# Reading a Nanobody Interface on a DUF86 Protein

A phenylalanine sits among aliphatic side chains and aspartates on the largely helical surface of our target, a bacterial DUF86 domain-containing protein. What should a nanobody offer such a mix of grease and charge? Every structure and binding effect here is computed, not measured.

Target: MSHNPKVCFFDALTACEYIIEFTAGISFEQYLGDPKTRFAVERQFEILGEALNRIKKLSPELLNDVTDWQDIILFRNIVIHAYDRLNDGIVFDSAINDVPRLAEELKAILNILTEK

Starting nanobody: QVQLVESGGGLVQAGGSLRLSCAASGATDSLRIMTWFRQAPGKEREFVAAVWLNYGATTYLPSVKGRFTISRDNAKNTVYLQMSSLKPEDTAVYYCGGKLKDGSGFLFSADYWGQGTQVTVSS

The two are predicted to dock like this:
């Protein structure tokens, strides 16, 4: 657990980078057939949401440049339990279409915080 | 830009059926997810069902699973919500939402919204 927003942003970015790595170059069909990758990606989405939630508690103004950060924190519920026996399509779609943009936003914020 | 227009709402007795339509127009090739939400008076907006346009994957609110079916007609840029075995607790304004490929964040929001269509289920 960290009290430093920089560490929380680093944890969030690291989770995004793992999600990108784990889904690089694979199709949705390959993802569905690979439970090891699915579990790993799901865990990284949980870590991502937890890191953003810590930033919200410590310094919520730093989230102003993170697009839809509230939805990212709540995404954990969609991944785990709330809406479908087959959440794999939602998770994969978000990994491919949302996480790369989020990673770039987090990198930009970290660069600003580190230059201080 | 995308415009979304819902239709098909109305008054129906419990156990009945309705089919809602959401016609999309404009830059519809930019859409990634189409979603049905509902909002009952005095309550927060609630996710109902979604379809991922590139994967065909669908997901449903647990309380409507097995009773509601989301589907689409690609030729007409229209998404449907077939509602059956309707209950009084399904009474709400139903909204169609559209999420862009490149402009929005995560699943709980839509970039474009329709005006809504009222569904009322009587006892």
């Amino acid at each position: 657990m960290s009290h430093n927003p920089k560490v929380c942003f680093f944890d969030a970015l690291t989770a995004c980078e793992y999600i990108i790595e784990f889904t690089a170059g694979i199709s949705f069909e390959q993802y569905l057939g690979d439970p090891k990758t699915r579990f790993a990606v799901e865990r990284q989405f949980e870590i991502l949401g937890e890191a953003l939630n810590r930033i919200k508690k410590l310094s919520p103004e730093l989230l102003n440049d993170v697009t839809d950060w509230q939805d990212i924190i709540l995404f954990r519920n969609i991944v785990i339990h709330a809406y479908d026996r087959l959440n794999d399509g939602i998770v994969f779609d978000s990994a491919i279409n949302d996480v790369p943009r989020l990673a770039e936003e987090l990198k930009a914020i970290l660069n600003i915080l580190t230059e201080k | 830009q995308v415009q979304l227009v819902e239709s098909g709402g109305g008054l129906v007795q419990a156990g009945g059926s309705l089919r809602l339509s959401c016609a999309a127009s404009g830059a519809t090739d930019s859409l990634r997810i189409m979603t049905w939400f509902r909002q009952a008076p005095g309550k927060e907006r609630e996710f109902v069902a979604a379809v991922w346009l590139n994967y065909g994957a669908t997901t449903y609110l647990p309380s409507v699973k097995g009773r509601f079916t989301i589907s689409r007609d690609n030729a007409k840029n229209t998404v449907y919500l077939q509602m059956s075995s309707l209950k009084p607790e399904d009474t709400a304004v139903y909204y169609c939402g559209g999420k862009l490929k490149d402009g929005s964040g995560f699943l709980f929001s839509a970039d474009y919204w329709g005006q809504g269509t009222q569904v009322t289920v009587s006892s």

Numbering runs sequentially along each chain, without an antibody scheme. That phenylalanine is the target's F75, which the nanobody meets with its CDR3 loop. Every swap is in the nanobody, and each step is compared with the current lead, initially the starting design.

## 1. F108N

In CDR3, F108 rests against the target's D71, L74 and I78. What happens when a small amide replaces the ring?

Prediction: The effect is negative, and the starting design stays. The variant has no reliable placement on the target. This version of the interface may depend on the ring's nonpolar contacts.

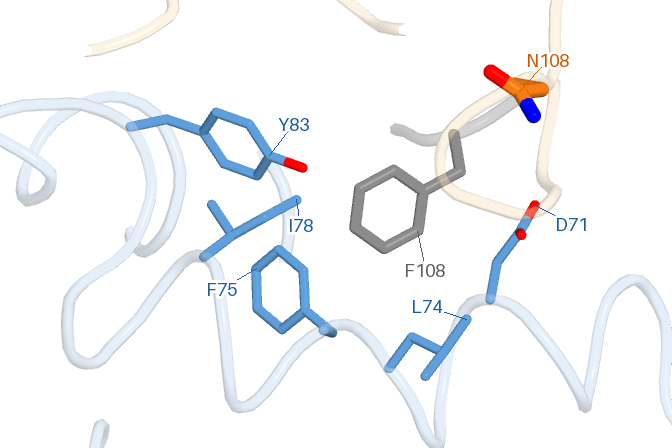
F108N overlaid on the starting pose near D71, L74 and I78, with the old side chain gray, the new one orange and target residues blue. Here and below, any dashes link polar atoms that lie close in one sampled model; only those that persist from model to model count as bonds in the text.

## 2. I33R

I33, in CDR1, only grazes the target's D93. Does a positive charge near this aspartate matter?

Prediction: The effect is neutral, so the swap is dropped. R33 finds no lasting partner. Elsewhere, G105 gains a backbone hydrogen bond to the target's D98, while L107 and F108 lose the target's F75 and I78, respectively.

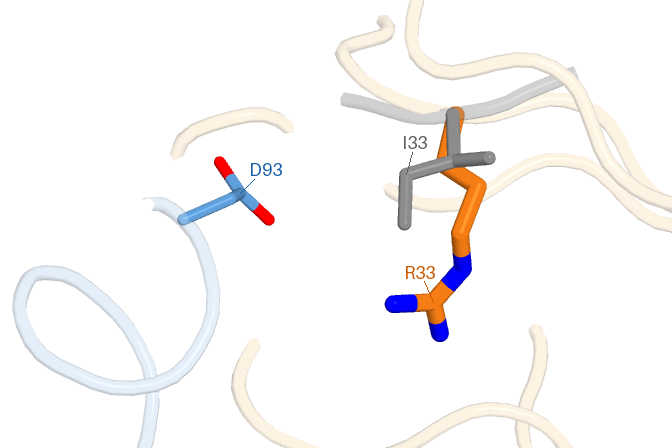
I33R beside the target's D93.

## 3. L107I

CDR3's L107 lies against the target's F75 and I78. How much does the branching of this side chain count?

Prediction: The result is essentially unchanged, as is the current lead. I107 keeps F75 but loses I78, and F108 adds a backbone hydrogen bond to the target's D71. These changes may roughly cancel.

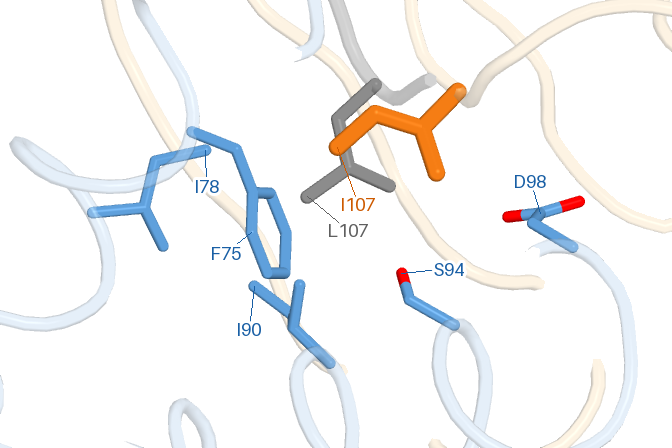
L107I near the target's F75 and I78.

## 4. W52N

W52, in CDR2, leans on the target's I90 and D93 and hydrogen-bonds to the latter. What does a much smaller polar residue do here?

Prediction: A large positive effect makes this the current lead. N52 gives up I90 but keeps both the contact and the bond with D93. The framework's F47 now meets the target's I78, A57 meets its G89, and F106 reaches its L102. Shedding bulk probably lets the nanobody settle more closely.

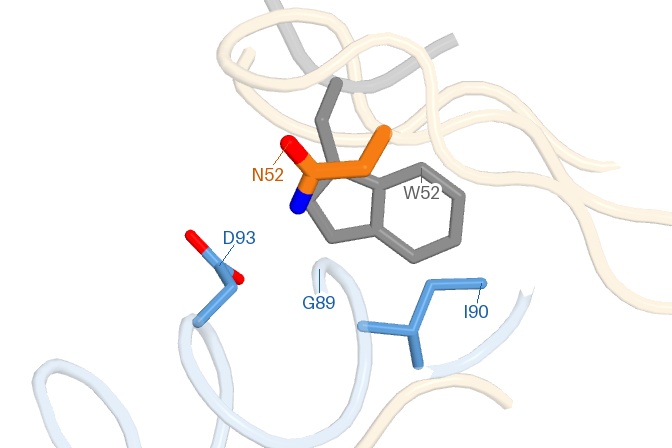
W52N with the target's G89, I90 and D93.

## 5. G105D and S109T

Within CDR3, G105 skims the target's T67, D68 and D98, and S109 skims D68 and D71. How do an acid and an extra methyl group fare?

Prediction: The effect is strongly negative, and both swaps are discarded. No dependable binding pose emerges. Repulsion between D105 and the target's aspartates is plausible, as is a need for glycine's flexibility, but the threonine may contribute too.

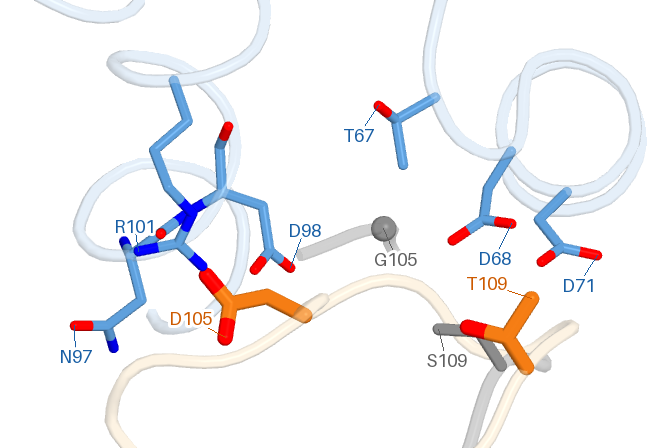
G105D and S109T overlaid on the earlier pose near the target's D68, D71 and D98.

## 6. G103S and S104Y

In CDR3, G103 hydrogen-bonds through its backbone to the target's R101, while S104 brushes T67, D68 and R101. What follows from enlarging both?

Prediction: The effect is positive, and both swaps join the current lead. S103 loses the bond and only grazes the target's D98, but Y104 nestles against T67, D98, R101 and L102. G105 also gains a backbone bond to D98. The ring's broad contact is a likely contributor, though neither swap is tested alone.

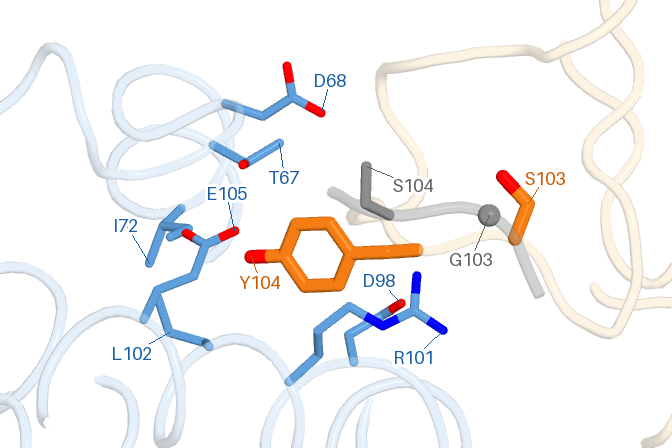
G103S and S104Y near the target's T67, D98, R101 and L102.

## 7. I33T and F106D

I33 hardly reaches the target's D93, whereas CDR3's F106 sits among its F45, I72, F75, S94, D98 and L102. What if both become polar?

Prediction: The pair has a large negative effect and is set aside. The complex cannot be modelled with confidence. F106D is the likelier culprit, since it puts a charge into a mostly nonpolar pocket beside another acid.

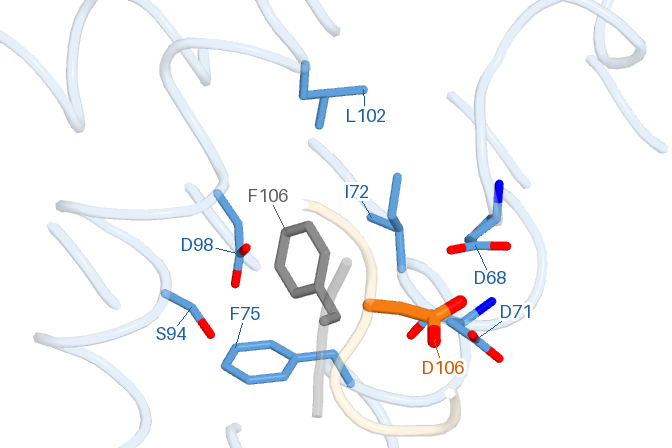
F106D overlaid on the earlier pose among the target's I72, F75, D98 and L102.

## 8. G105V and F108Y

G105 bonds through its backbone to the target's D98, and F108 covers D71, L74, F75 and I78. What do a branched side chain and a ring hydroxyl bring?

Prediction: The current lead stands, because the effect is sharply negative. The variant's position on the target is uncertain. Valine may forbid a backbone shape that glycine allows, although the tyrosine cannot be cleared.

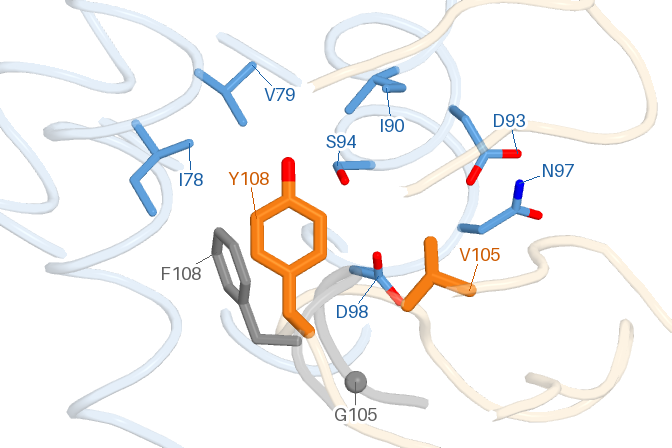
G105V and F108Y overlaid on the earlier pose, with the target's I78, I90, D93 and D98.

## 9. G105S and F108W

Again we start from G105's bond to the target's D98 and F108's contacts around F75. How do serine and tryptophan compare?

Prediction: This effect is also strongly negative, and neither swap is kept. W108 retains the old contacts and hydrogen-bonds to the target's D71, while K99 gains a salt bridge to D98. However, S105 loses the backbone bond, Y104 leaves D98, and F106 leaves the target's S94. The loop seems to shift, and its new bonds apparently do not compensate.

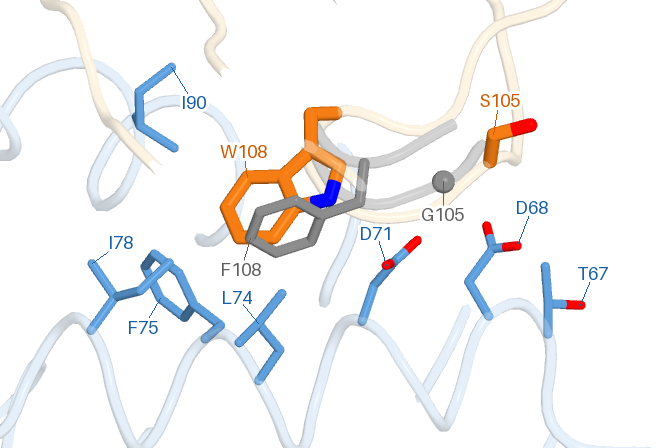
G105S and F108W near the target's D68, D71, L74, F75 and I78.

## 10. Y104S and S109H

Y104 lies across the target's T67, D98, R101 and L102, while S109 just reaches D68 and D71. What comes of moving a ring along CDR3?

Prediction: The outcome is negative by a wide margin, so the current lead remains. H109 touches and hydrogen-bonds to the target's D68, but S104 only skims T67 and R101, and G105 loses its bond to D98. With step 6, this suggests that the tyrosine helps seat the loop.

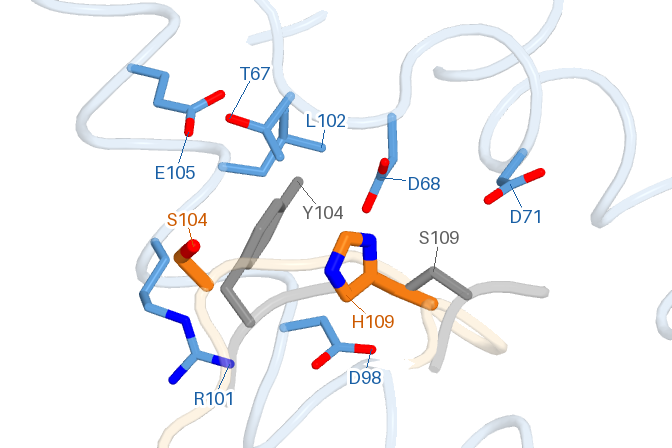
Y104S and S109H with the target's T67, D68, D98 and R101.

## 11. I33R and F108N

I33 still grazes the target's D93, and F108 covers D71, L74, F75 and I78. What do the swaps from steps 1 and 2 do together in the current lead?

Prediction: The effect is positive, and both are carried forward. N108 touches the target's D71 and L74 and hydrogen-bonds to D71, while R33 has no stable partner. N54 gains a bond to the target's D93 and F106 reaches D71, though R32 leaves N97. Perhaps the contacts acquired since step 1 make the ring dispensable, but we cannot separate that from the influence of R33.

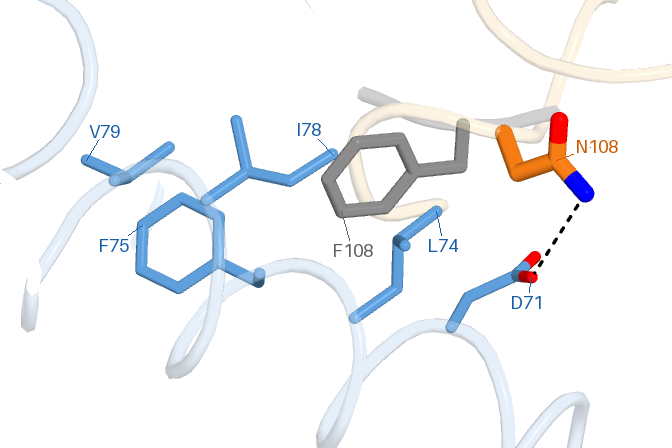
F108N beside the target's D71, L74, F75 and I78.

## 12. T59D

CDR2's T59 hydrogen-bonds to the target's N87 and rests on I90. How does aspartate perform in its place?

Prediction: A large negative effect rules the swap out, and no trustworthy pose is found. Threonine offers a hydroxyl for bonding and a methyl for nonpolar contact, a combination that aspartate probably cannot imitate.

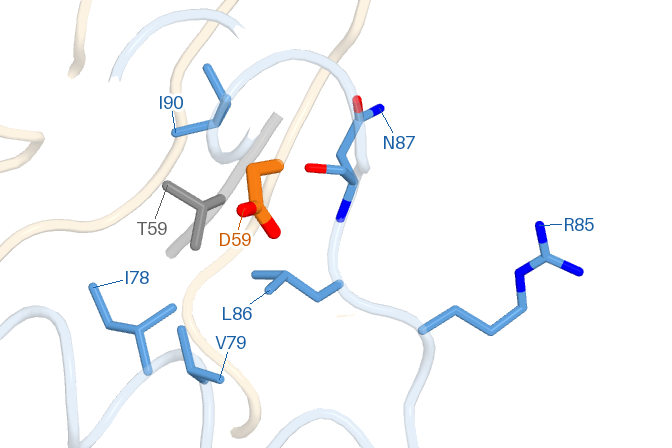
T59D near the target's N87 and I90.

## 13. K101Y

The nanobody's K101, in CDR3, makes only glancing contact with the target's N97. What difference does an aromatic ring make?

Prediction: The effect is neutral, and lysine stays. Y101 remains just as peripheral, which probably explains the indifference. R32 regains the target's N97, while N54 loses its bond to D93.

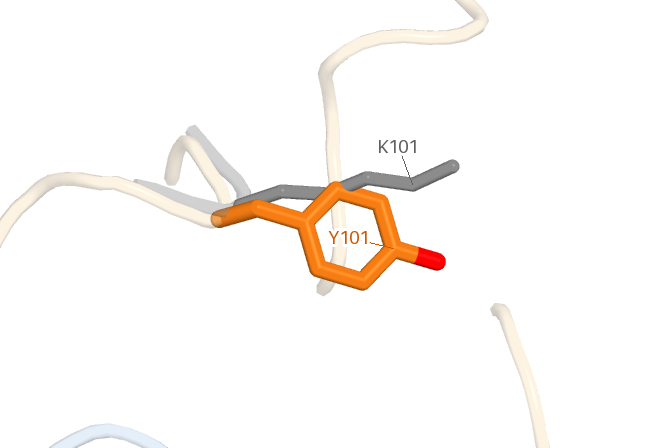
K101Y, with no target residue close enough to be drawn.

## 14. Y104W and L107V

Y104 contacts the target's T67, D98, R101 and L102, and L107 spans F75, I78 and V79. What if the first grows and the second shrinks?

Prediction: The effect is strongly negative, and the pair is rejected. W104 adds the target's D68 and a bond to the D98 backbone but loses L102; V107 keeps only F75. Although R33 now forms a salt bridge with the target's D93, the nanobody's N52, N54 and Y55 lose contacts there. A shifted fit and reduced nonpolar contact may both be responsible.

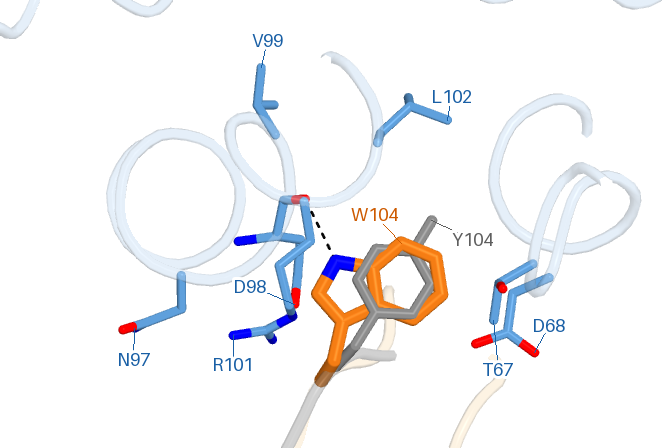
Y104W near the target's T67, D68, D98, R101 and L102.

## 15. R32H and F106A

CDR1's R32 forms salt bridges with the target's D93 and D98, while F106 occupies the pocket lined by F45, I72 and F75. Where do histidine and alanine leave us?

Prediction: They have a large negative effect and go no further. The binding pose becomes uncertain. Histidine is shorter than arginine and usually uncharged, and alanine would leave the pocket hollow, so either could be the cause.

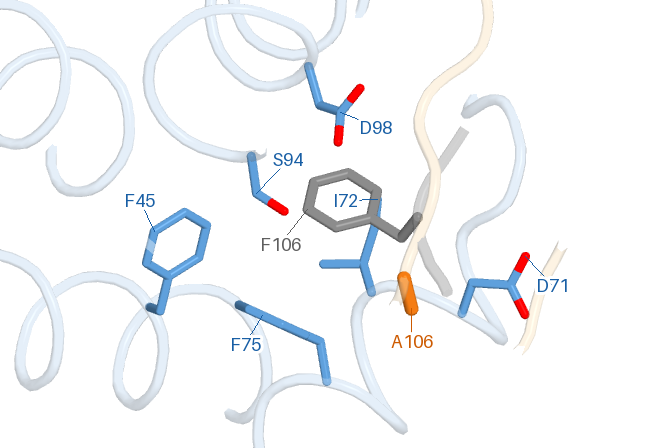
F106A among the target's F45, I72, F75 and D98.

## 16. R32V and T58S

R32 bridges the target's D93 and D98, and CDR2's T58 lightly touches L86, N87 and I90. How do two smaller side chains behave?

Prediction: Here the effect is heavily negative, leaving the current lead intact. No convincing complex is modelled. Losing the salt bridges seems a likelier cause than trimming a marginal threonine, in keeping with step 15.

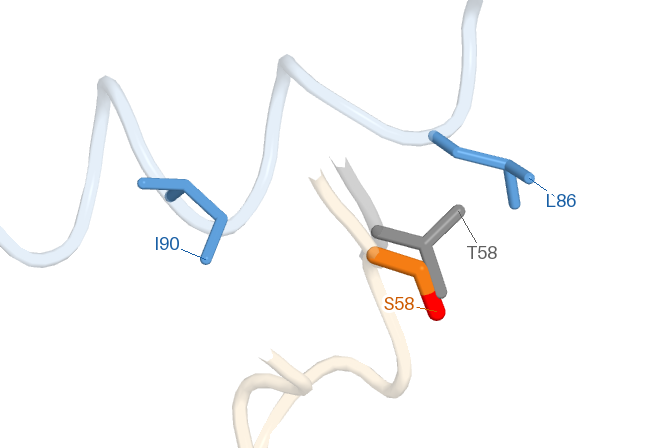
T58S beside the target's L86 and I90.

## 17. A57Y and T58Y

In CDR2, A57 sits against the target's G89 and I90, and T58 skims L86, N87 and I90. What do neighbouring tyrosines achieve?

Prediction: Their effect is strongly negative, and neither is retained. Y57 spreads over the target's F28, R85, L86, D88 and G89, while Y58 stays marginal. Positions 57 and 59 both lose the target's I90, though L107 picks it up, and N108 loses L74. The extra bulk may displace CDR2 from its close fit.

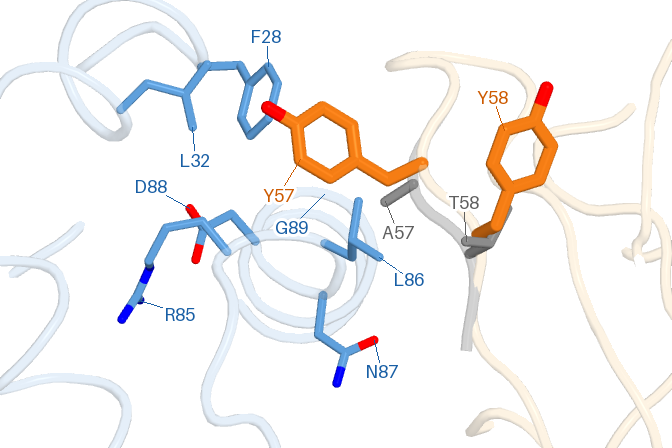
A57Y and T58Y with the target's F28, R85, L86, D88 and G89.

## 18. Y55S

CDR2's Y55 presses against the target's F28, G89, F92 and D93. What happens if we keep a hydroxyl and remove the ring?

Prediction: The effect is large and negative, so tyrosine stays. The variant lacks a credible pose. Serine is presumably too short to replace the ring's contact with the target's phenylalanines.

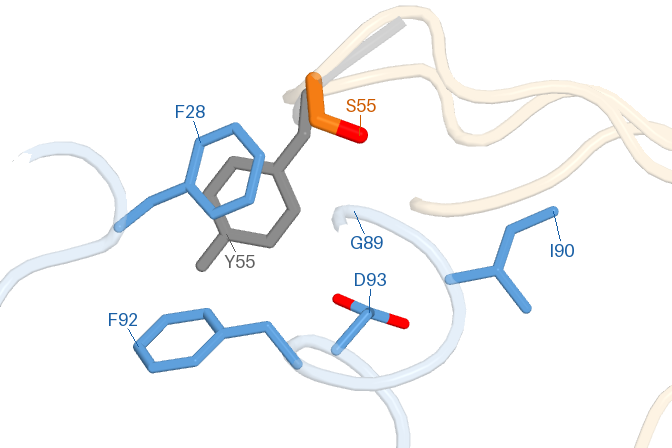
Y55S overlaid on the earlier pose near the target's F28, G89, F92 and D93.

## 19. T59N and G105D

T59 engages the target's N87 and I90, and G105 bonds through its backbone to D98. How do an amide and an acid fare at these separate spots?

Prediction: A strongly negative effect leaves the current lead in place, and the variant cannot be positioned reliably. Asparagine lacks threonine's methyl, and D105 would sit near target acids. Both explanations fit earlier steps, but neither is isolated here.

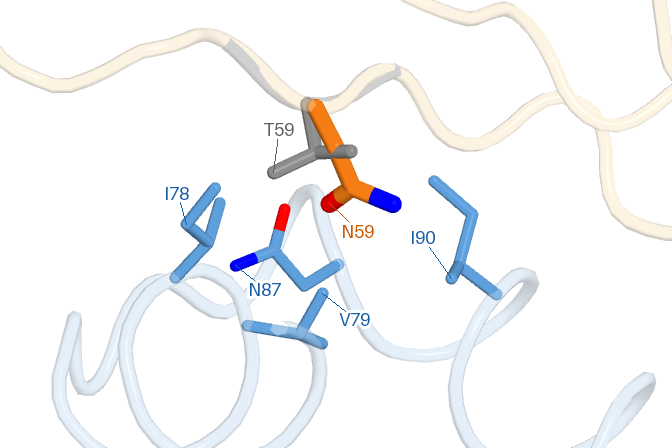
T59N overlaid on the earlier pose near the target's N87 and I90.

## What does this target want?

The best design comes from step 11 and carries I33R, W52N, G103S, S104Y and F108N. Its predicted effect relative to the start is large and positive, and its interface is modelled with confidence.

Final nanobody: QVQLVESGGGLVQAGGSLRLSCAASGATDSLRRMTWFRQAPGKEREFVAAVNLNYGATTYLPSVKGRFTISRDNAKNTVYLQMSSLKPEDTAVYYCGGKLKDSYGFLNSADYWGQGTQVTVSS

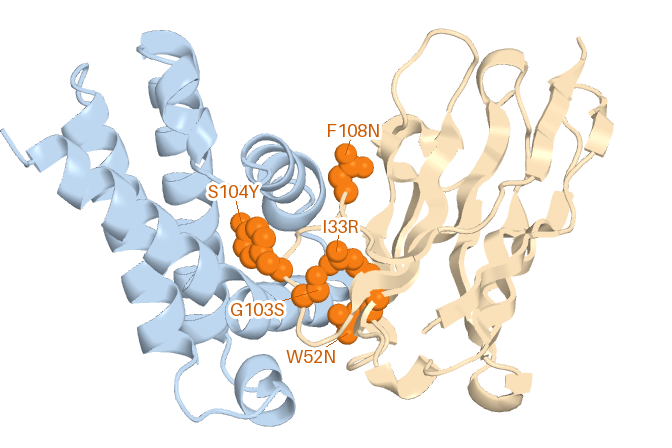
The final complex, with the target pale blue, the nanobody pale orange and the changed side chains as orange spheres.

In CDR3, the predictions favor phenylalanine at 106 for the target's F45, I72 and F75 pocket, tyrosine at 104 against its R101 and L102, and leucine or isoleucine at 107 beside its F75. Glycine is preferred at 105, although its replacements always come with another swap. Asparagine at 108 suits the target's D71 in the final design but not in the starting one.

Elsewhere, they favor arginine at 32 for the target's D93 and D98, compact asparagines at 52 and 54 bonding to D93, and tyrosine at 55 against its F28 and F92. Alanine at 57 and threonine at 59 fit beside its I90. The framework contributes F47 against the target's I78 and a salt bridge from K65 to its D84.

The predictions argue against acids at 59, 105 and 106, against bulk at 52 or across 57 and 58, and against removing R32 or the rings at 55, 104 and 106. They favor new contacts mainly when these anchors stay in place.